Q: Which surface of the target does the binder cover?

A: A strand of bacterial bifunctional protein GlmU, with neighbouring loops and helices. The 66-residue minibinder pairs its first strand with it, backbone to backbone. All structures and binding outcomes here are computer predictions, not measurements.

Q: Here is the target: MKLSRTIVIGCAGAGTRLGWGIPKALIEVDGKSLLTRHLENLRDEEDIRIVVGYQAEKVIACAKNFRDDIKIVYNYDYLTTGTGASVTLAAVDANEYILNLDGDLIVHPEDMKIILSYPGEFVSGGKVTTEDPWFVQTMIKEETEYAIGFTKQEGTHEWNGIAQMRKSRLRPGKGHVFQMVEPYLPVPYLSARTREIDTISDYNNVIEAIRNNCMWN

And the starting binder, our first template: MDIERLLENAVRAAREDESDFDDDQVRGYIIEAPPGSPDRANTQVLIASADGRVLGSIRKWVPLPQ

Modelled complex:
């Protein structure tokens, strides 16, 4: 039985720290936008929603070049709200579970298959690859790793913006998705190979990693 | 697609059937799967509080802008 799920890709943000004047989801890496890479990973999935805001028509055009059955969610407050507000809007009439994917990620396709097959709630993270991460605190109990907290202090697991939660867990707020999940910890932690692009340095590191064939190391 | 005009059309249609929301409560939209229909979109107008609590949604099948 397939999990009753809606997949939300958060593409509303302006990419202020990059300063390139384009939506972060439309940054191209190795000839493909970040959004296109998500859609390739999701090609066999149904009920995909993309939250747009900054330069929405460009993001919509990119999505429609890939497939016609995507629901577009416009967040009117994209300048003043975070990913939590976006996913809350996107969850109206959604299925029981929400899988949130931040739009500024590249996810290893094999790890995305594991994520898509997981039958419950989880928080995801990977190795630290960005300048200013949020860390996921974890513990292992009976061979299962659990997320038990989030911190800016230090850690080895970078919150990557991937979480699956029951729709009923969503709360209003201006913050990030991990803050919405935090009251419901512990939940399973799924490791995934990801790259996030928030800064020019992040972008340059990804390009260099591709050039050196070590994107996923 | 002229997304701004599409959304204006959706709010106008929502007001014809539902009069109990203020313009500043419109905080988002869901636009479904649409362009397989050459002349209409299925749009949900999302009514929310200032803190992002969705108070209701109004579904309208509205014309695509010219």
């Amino acid at each position: 039985m397939k999990l009753s799920r809606t997949i939300v890709i958060g593409c509303a943000g302006a990419g202020t720290r990059l300063g390139w004047g384009i939506p972060k989801a439309l940054i191209e890496v190795d000839g493909k936008s970040l959004l296109t890479r998500h859609l390739e990973n999701l090609r066999d999935e149904e009920d995909i929603r993309i939250v747009v805001g900054y330069q929405a028509e460009k993001v919509i055009a990119c999505a429609k070049n890939f497939r016609d059955d995507i629901k577009i969610v416009y967040n009117y407050d994209y300048l003043t709200t975070g990913t939590g507000a976006s996913v809350t809007l996107a969850a109206v009439d959604a299925n029981e579970y929400i899988l949130n994917l931040d739009g500024d990620l590249i996810v290893h396709p094999e790890d995305m298959k594991i994520i898509l097959s997981y039958p419950g709630e989880f928080v995801s993270g990977g190795k630290v690859t960005t300048e200013d991460p949020w860390f996921v605190q974890t513990m292992i109990k009976e061979e299962t790793e659990y997320a038990i907290g989030f911190t800016k202090q230090e850690g080895t697991h970078e919150w990557n913006g991937i979480a699956q939660m029951r729709k009923s867990r969503l709360r209003p707020g201006k913050g990030h998705v991990f803050q919405m999940v935090e009251p419901y910890l512990p939940v399973p932690y799924l490791s995934a190979r990801t790259r996030e692009i928030d800064t020019i340095s992040d972008y340059n590191n990804v390009i260099e990693a591709i050039r050196n064939n070590c994107m996923w190391n | 697609m002229d997304i701004e005009r599409l959304l204006e059309n959706a709010v106008r249609a929502a007001r014809e059937d539902e009069s109990d929301f203020d313009d500043d409560q419109v905080r988002g939209y869901i636009i479904e799967a649409p362009p397989g229909s050459p002349d209409r979109a299925n749009t949900q107008v999302l009514i929310a509080s200032a803190d992002g609590r969705v108070l209701g949604s109004i579904r309208k099948w509205v014309p695509l802008p010219q």

Binder Leu46, in the second strand, rests against target Leu89 and Val92. Would p.Leu46Ile change binding?

A: Yes, the mutant is predicted to bind more strongly, and becomes the template. Isoleucine keeps both partners, so its shape may simply fit this hydrophobic patch better.

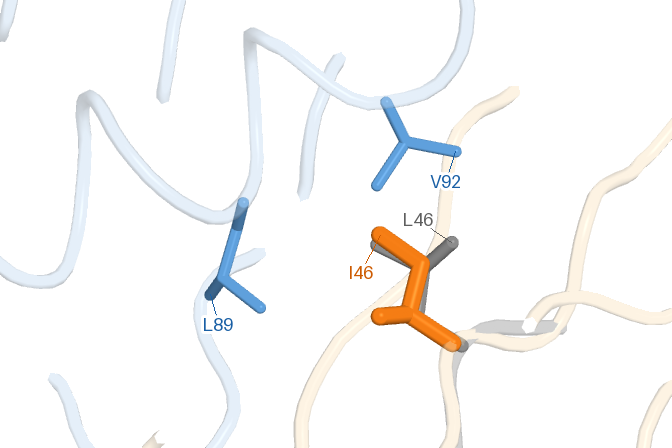
The p.Leu46Ile site, with the old side chain gray, the new one orange, and target Leu89 and Val92 blue. Dashes in these pictures mark polar contacts in a single prediction; the discussion ignores those that don't recur across predictions.

Q: Binder Gly28, in the first strand, grazes target Tyr74, Tyr76 and Leu89. Should I worry about p.Gly28Tyr?

A: Yes, predicted binding is far worse. No reliable pose emerges, probably because a ring has no room here.

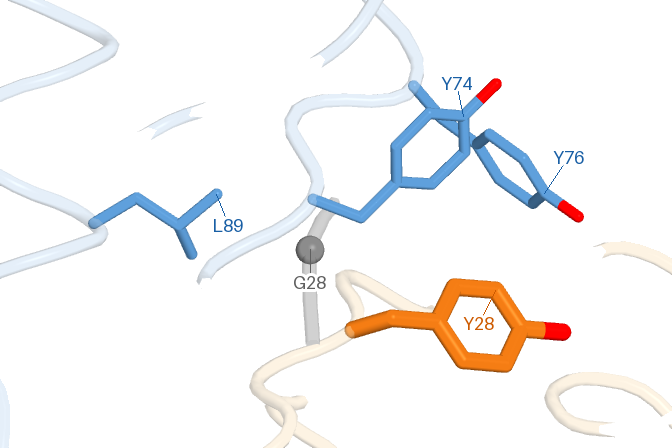
Mutation p.Gly28Tyr with target Tyr74, Tyr76 and Leu89.

Q: Further along, binder Glu32 lies against target Lys71. Your verdict on p.Glu32Trp: tighter, looser or the same?

A: About the same, as modelled, so the template stays. Tryptophan still meets Lys71, and gains and losses elsewhere may cancel out.

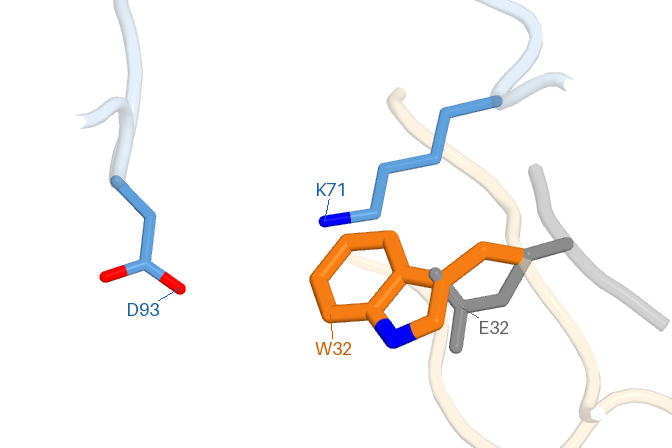
Mutation p.Glu32Trp with target Lys71 and Asp93.

Q: Binder loop residue Val26 just brushes target Tyr76. Is p.Val26Trp a downgrade?

A: Yes, a large predicted one. The binder cannot be placed with confidence. The loop may not accommodate such bulk, though the contacts don't establish why.

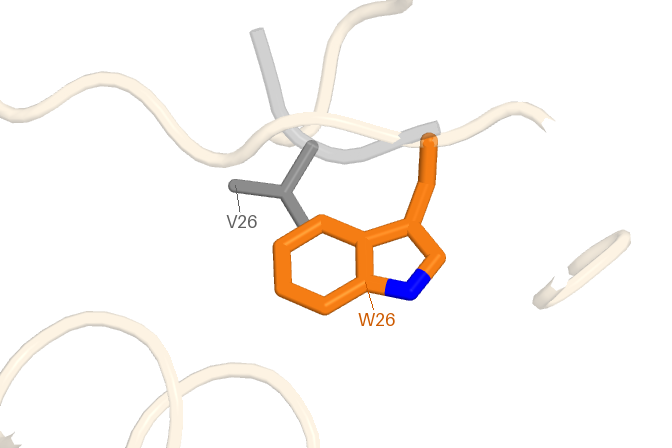
The p.Val26Trp site, with no target residue close enough to draw.

Q: Binder Arg27, in the first strand, makes a backbone hydrogen bond with target Tyr76 and a salt bridge with Asp77. Would p.Arg27Trp strengthen the grip?

A: No, the computed grip weakens. Tryptophan keeps the backbone bond and touches target Asp77 and Lys174, but that apparently cannot replace the charge pair.

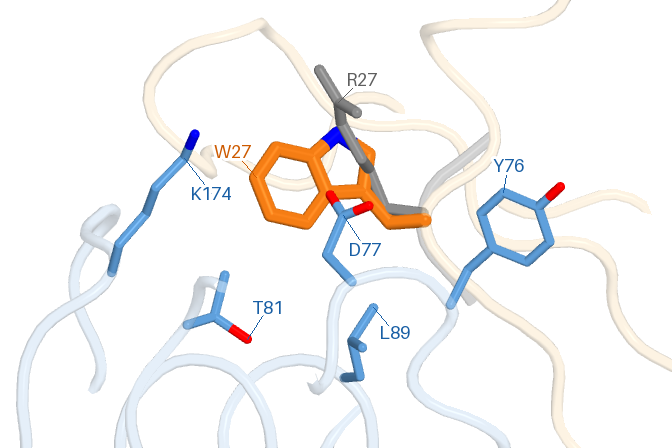
Mutation p.Arg27Trp with target Tyr76, Asp77 and Lys174.

Q: Would p.Arg27Tyr, replacing that same salt-bridging arginine, bind any differently from the template?

A: Yes, more weakly, by prediction. Tyrosine leans on target Leu89, with neither the backbone bond nor the salt bridge. Both aromatic mutants suggest that the positive charge matters.

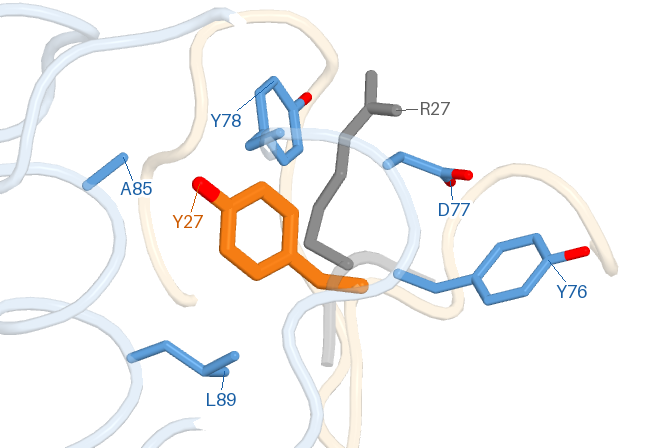
Mutation p.Arg27Tyr with target Tyr76, Asp77 and Leu89.

Q: Binder Ala50, in a loop, hardly reaches target Lys174. Might p.Ala50Lys wreck binding?

A: No, it seems to leave predicted binding alone. The new lysine finds no lasting partner on the target and is not kept.

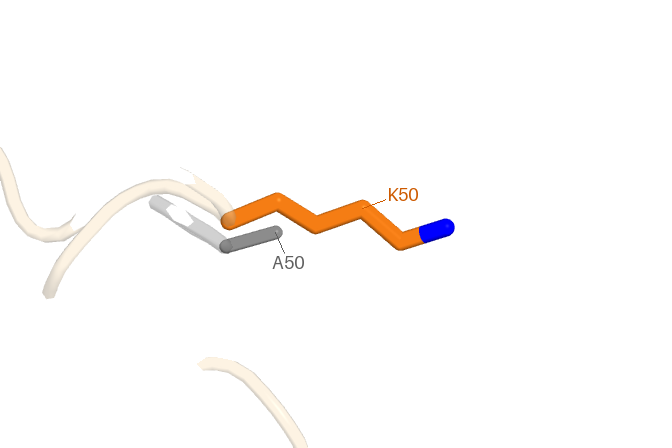
The p.Ala50Lys site, with no target residue near enough to show.

Q: Binder Tyr29, in the first strand, packs against target Tyr74 and hydrogen-bonds to its backbone. What is the verdict on p.Tyr29Asp?

A: Far looser, in the prediction, with no dependable pose. Swapping a ring for a short, charged side chain probably removes needed hydrophobic packing, and aspartate also suits strands poorly.

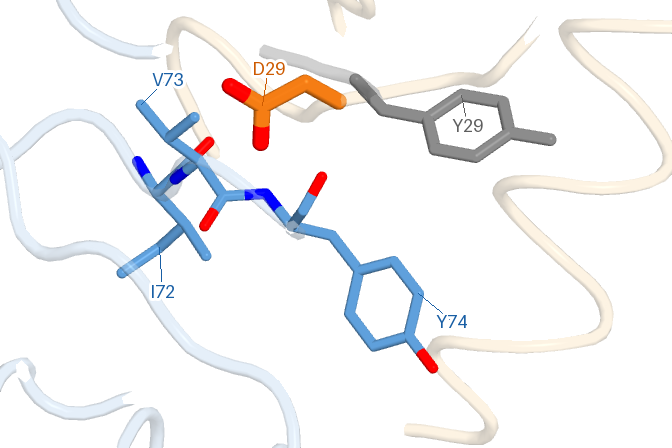
Mutant p.Tyr29Asp laid onto the template's pose, with target Ile72, Val73 and Tyr74.

Q: On the same strand, binder Ile31 pairs its backbone with target Ile72. Should p.Ile31Trp count as a downgrade?

A: No, it is a predicted upgrade and the new template. Tryptophan keeps the bond and adds packing against target Ile72 and Tyr74, while binder Ala33 gains a backbone bond to target Ile70. The broad ring likely buries more hydrophobic surface.

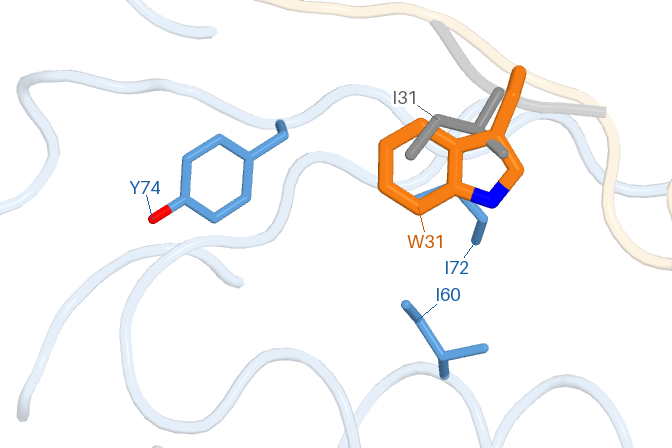
Mutation p.Ile31Trp with target Ile60, Ile72 and Tyr74.

Q: Back at binder Gly28, which skims target Tyr74, Tyr76 and Leu89, would p.Gly28Leu tighten the hold?

A: No, the modelled hold is far weaker. As with tyrosine, no trustworthy pose appears, suggesting too little space for a bulky side chain.

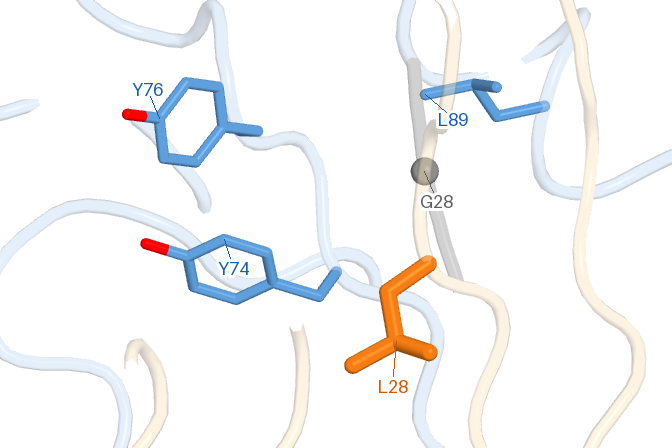
Mutation p.Gly28Leu with target Tyr74, Tyr76 and Leu89.

Q: Binder Glu32 still rests on target Lys71. Would p.Glu32Ala make a difference?

A: Yes, binding is expected to weaken. Alanine scarcely reaches target Ile70 and Lys71, and binder Trp31 loses its packing on target Tyr74. A methyl group may be too short to support this end of the strand.

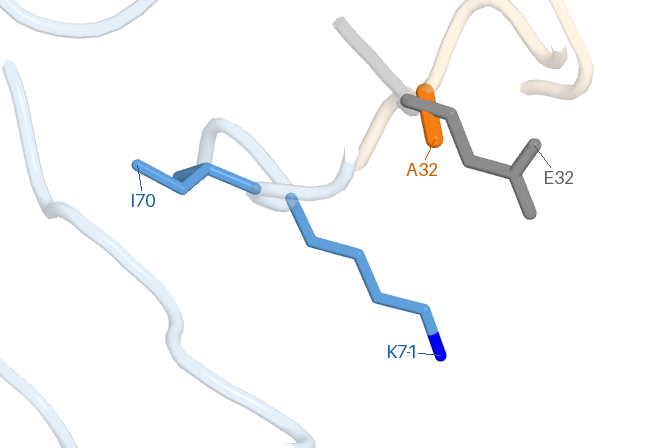
Mutation p.Glu32Ala with target Ile70 and Lys71.

Q: Binder Tyr29 meets target Tyr74 through both ring and backbone. Is p.Tyr29Ile cause for concern?

A: No, it is predicted to enhance binding, and joins the template. Isoleucine retains the backbone bond but packs against target Tyr76, as binder Val26 now does, although binder Ala33 loses its backbone bond. A branched, strand-favoring hydrophobe plausibly fits better here.

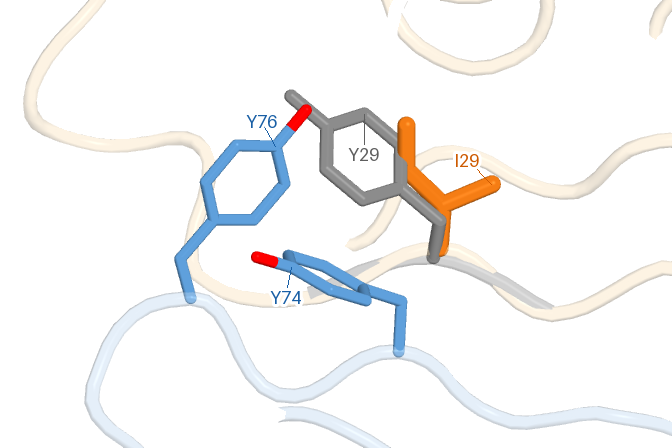
Mutation p.Tyr29Ile with target Tyr74 and Tyr76.

Q: With binder Ile29 now against target Tyr76, is p.Ile29Phe tighter, looser or the same?

A: Looser, as computed. Phenylalanine keeps the backbone bond but returns to target Tyr74, which binder Trp31 stops touching. The two binder rings may compete for that surface.

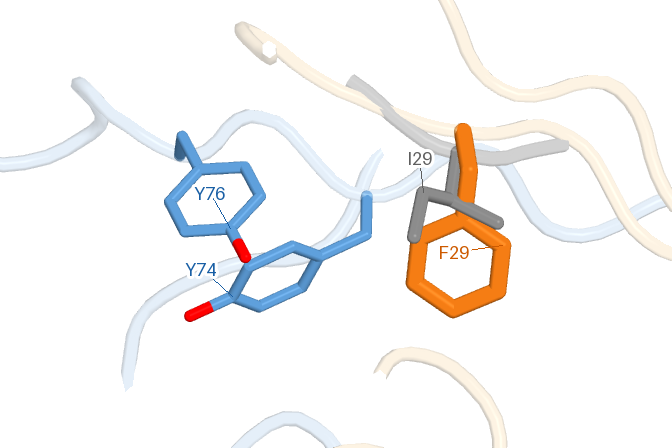
Mutation p.Ile29Phe with target Tyr74 and Tyr76.

Q: Binder Ile46 sits on target Leu89 and Val92. Would p.Ile46Phe be a step down?

A: Yes, a steep one in predicted binding. Phenylalanine keeps both partners, but binder Asp51, Arg53 and Val54 lose their respective contacts with target Gly173, Pro172 and Val92. The larger ring may prop that binder loop away.

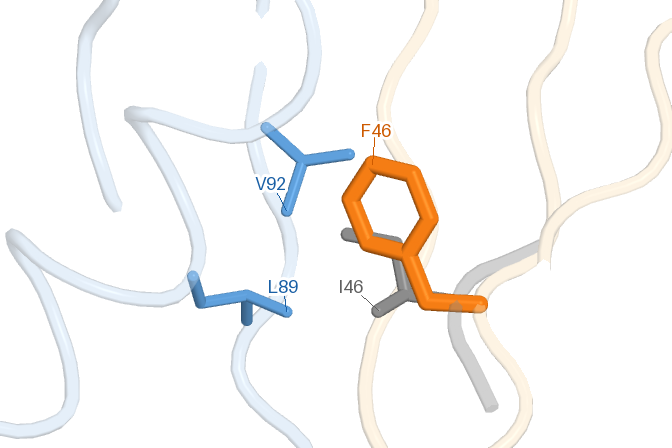
Mutation p.Ile46Phe with target Leu89 and Val92.

Q: In that loop, binder Gly52 lightly touches target Thr88 and Pro172. Would p.Gly52Trp improve the grip?

A: No, predicted binding stays roughly level, and the template stands. Tryptophan reaches target Asp77, Thr81, Ala85, Leu89, Gly173 and Lys174, but binder Asp51 and Arg53 let go of target Gly173 and Pro172, perhaps offsetting the gain.

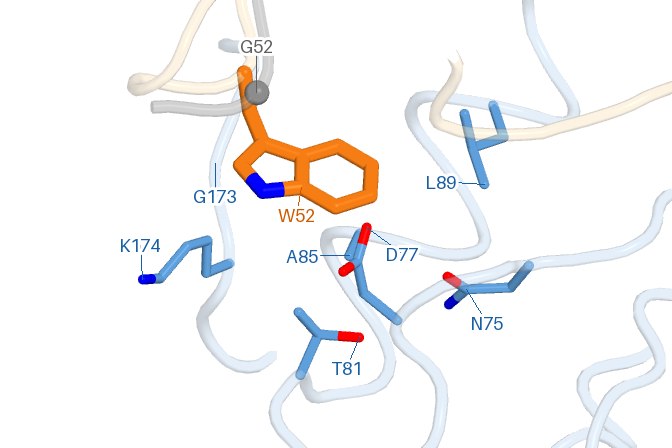
Mutation p.Gly52Trp with target Asp77, Thr81, Ala85, Leu89, Gly173 and Lys174.

Q: In this template, binder Glu32 both packs against target Lys71 and forms a salt bridge with it. Would p.Glu32Phe alter binding?

A: Yes, it is predicted to be far weaker. Phenylalanine contacts target Arg49 and Lys71 without the salt bridge, binder Trp31 leaves target Ile60, and binder Gln44 loses a hydrogen bond to target Asp93. Lost charge may contribute, but tryptophan is tolerated in an earlier template, so context probably matters.

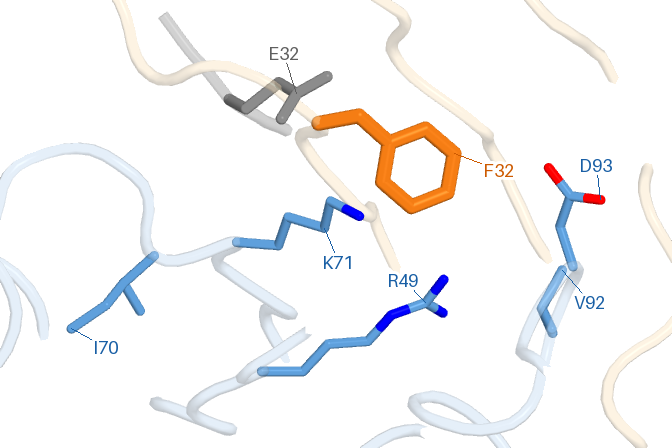
Mutation p.Glu32Phe with target Arg49, Lys71 and Asp93.

Q: Binder Glu16, in the first helix, has no persistent target contact. Should p.Glu16Asp worry me?

A: No, computed binding is about unchanged, presumably because aspartate also stays clear of the target. It is not carried forward.

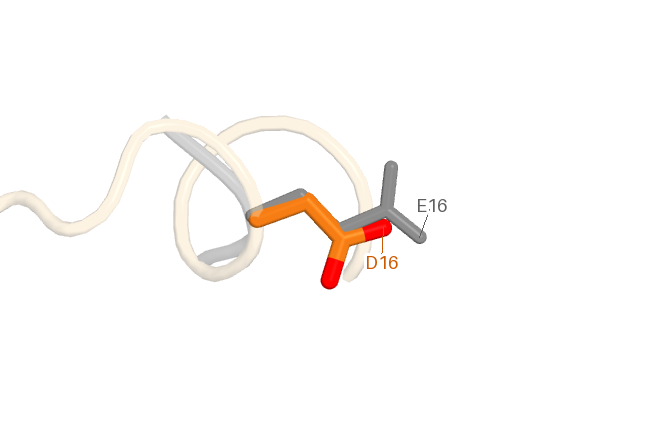
The p.Glu16Asp site, with no target residue within drawing range.

Q: Which design ranks highest overall?

A: The one carrying p.Tyr29Ile+p.Ile31Trp+p.Leu46Ile, predicted to bind far better than the start, with a confidently modelled interface: MDIERLLENAVRAAREDESDFDDDQVRGIIWEAPPGSPDRANTQVIIASADGRVLGSIRKWVPLPQ

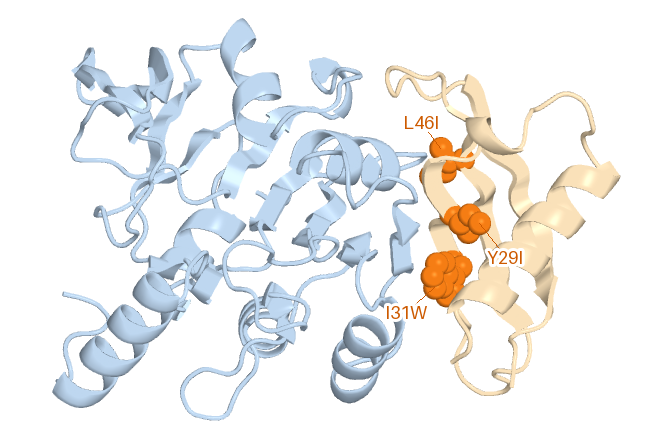
The whole final complex, with the target pale blue, the binder pale orange, and side chains that differ from the start as orange spheres.

Q: What does this target want from a binder?

A: The predictions favor a strand whose positions 27, 29 and 31 pair with the backbone of target Tyr76, Tyr74 and Ile72. They favor arginine at 27 for target Asp77, a branched hydrophobe at 29 for Tyr76, and tryptophan at 31 across target Ile60, Ile72 and Tyr74. Glutamate at 32 complements target Lys71, and isoleucine at 46 suits target Leu89 and Val92.

They disfavor bulk at binder positions 26 and 28, aromatics at 27, aspartate or rings at 29, alanine or phenylalanine at 32, and phenylalanine at 46. The mutations at 16, 50 and 52 bring no predicted benefit, even where they add contacts.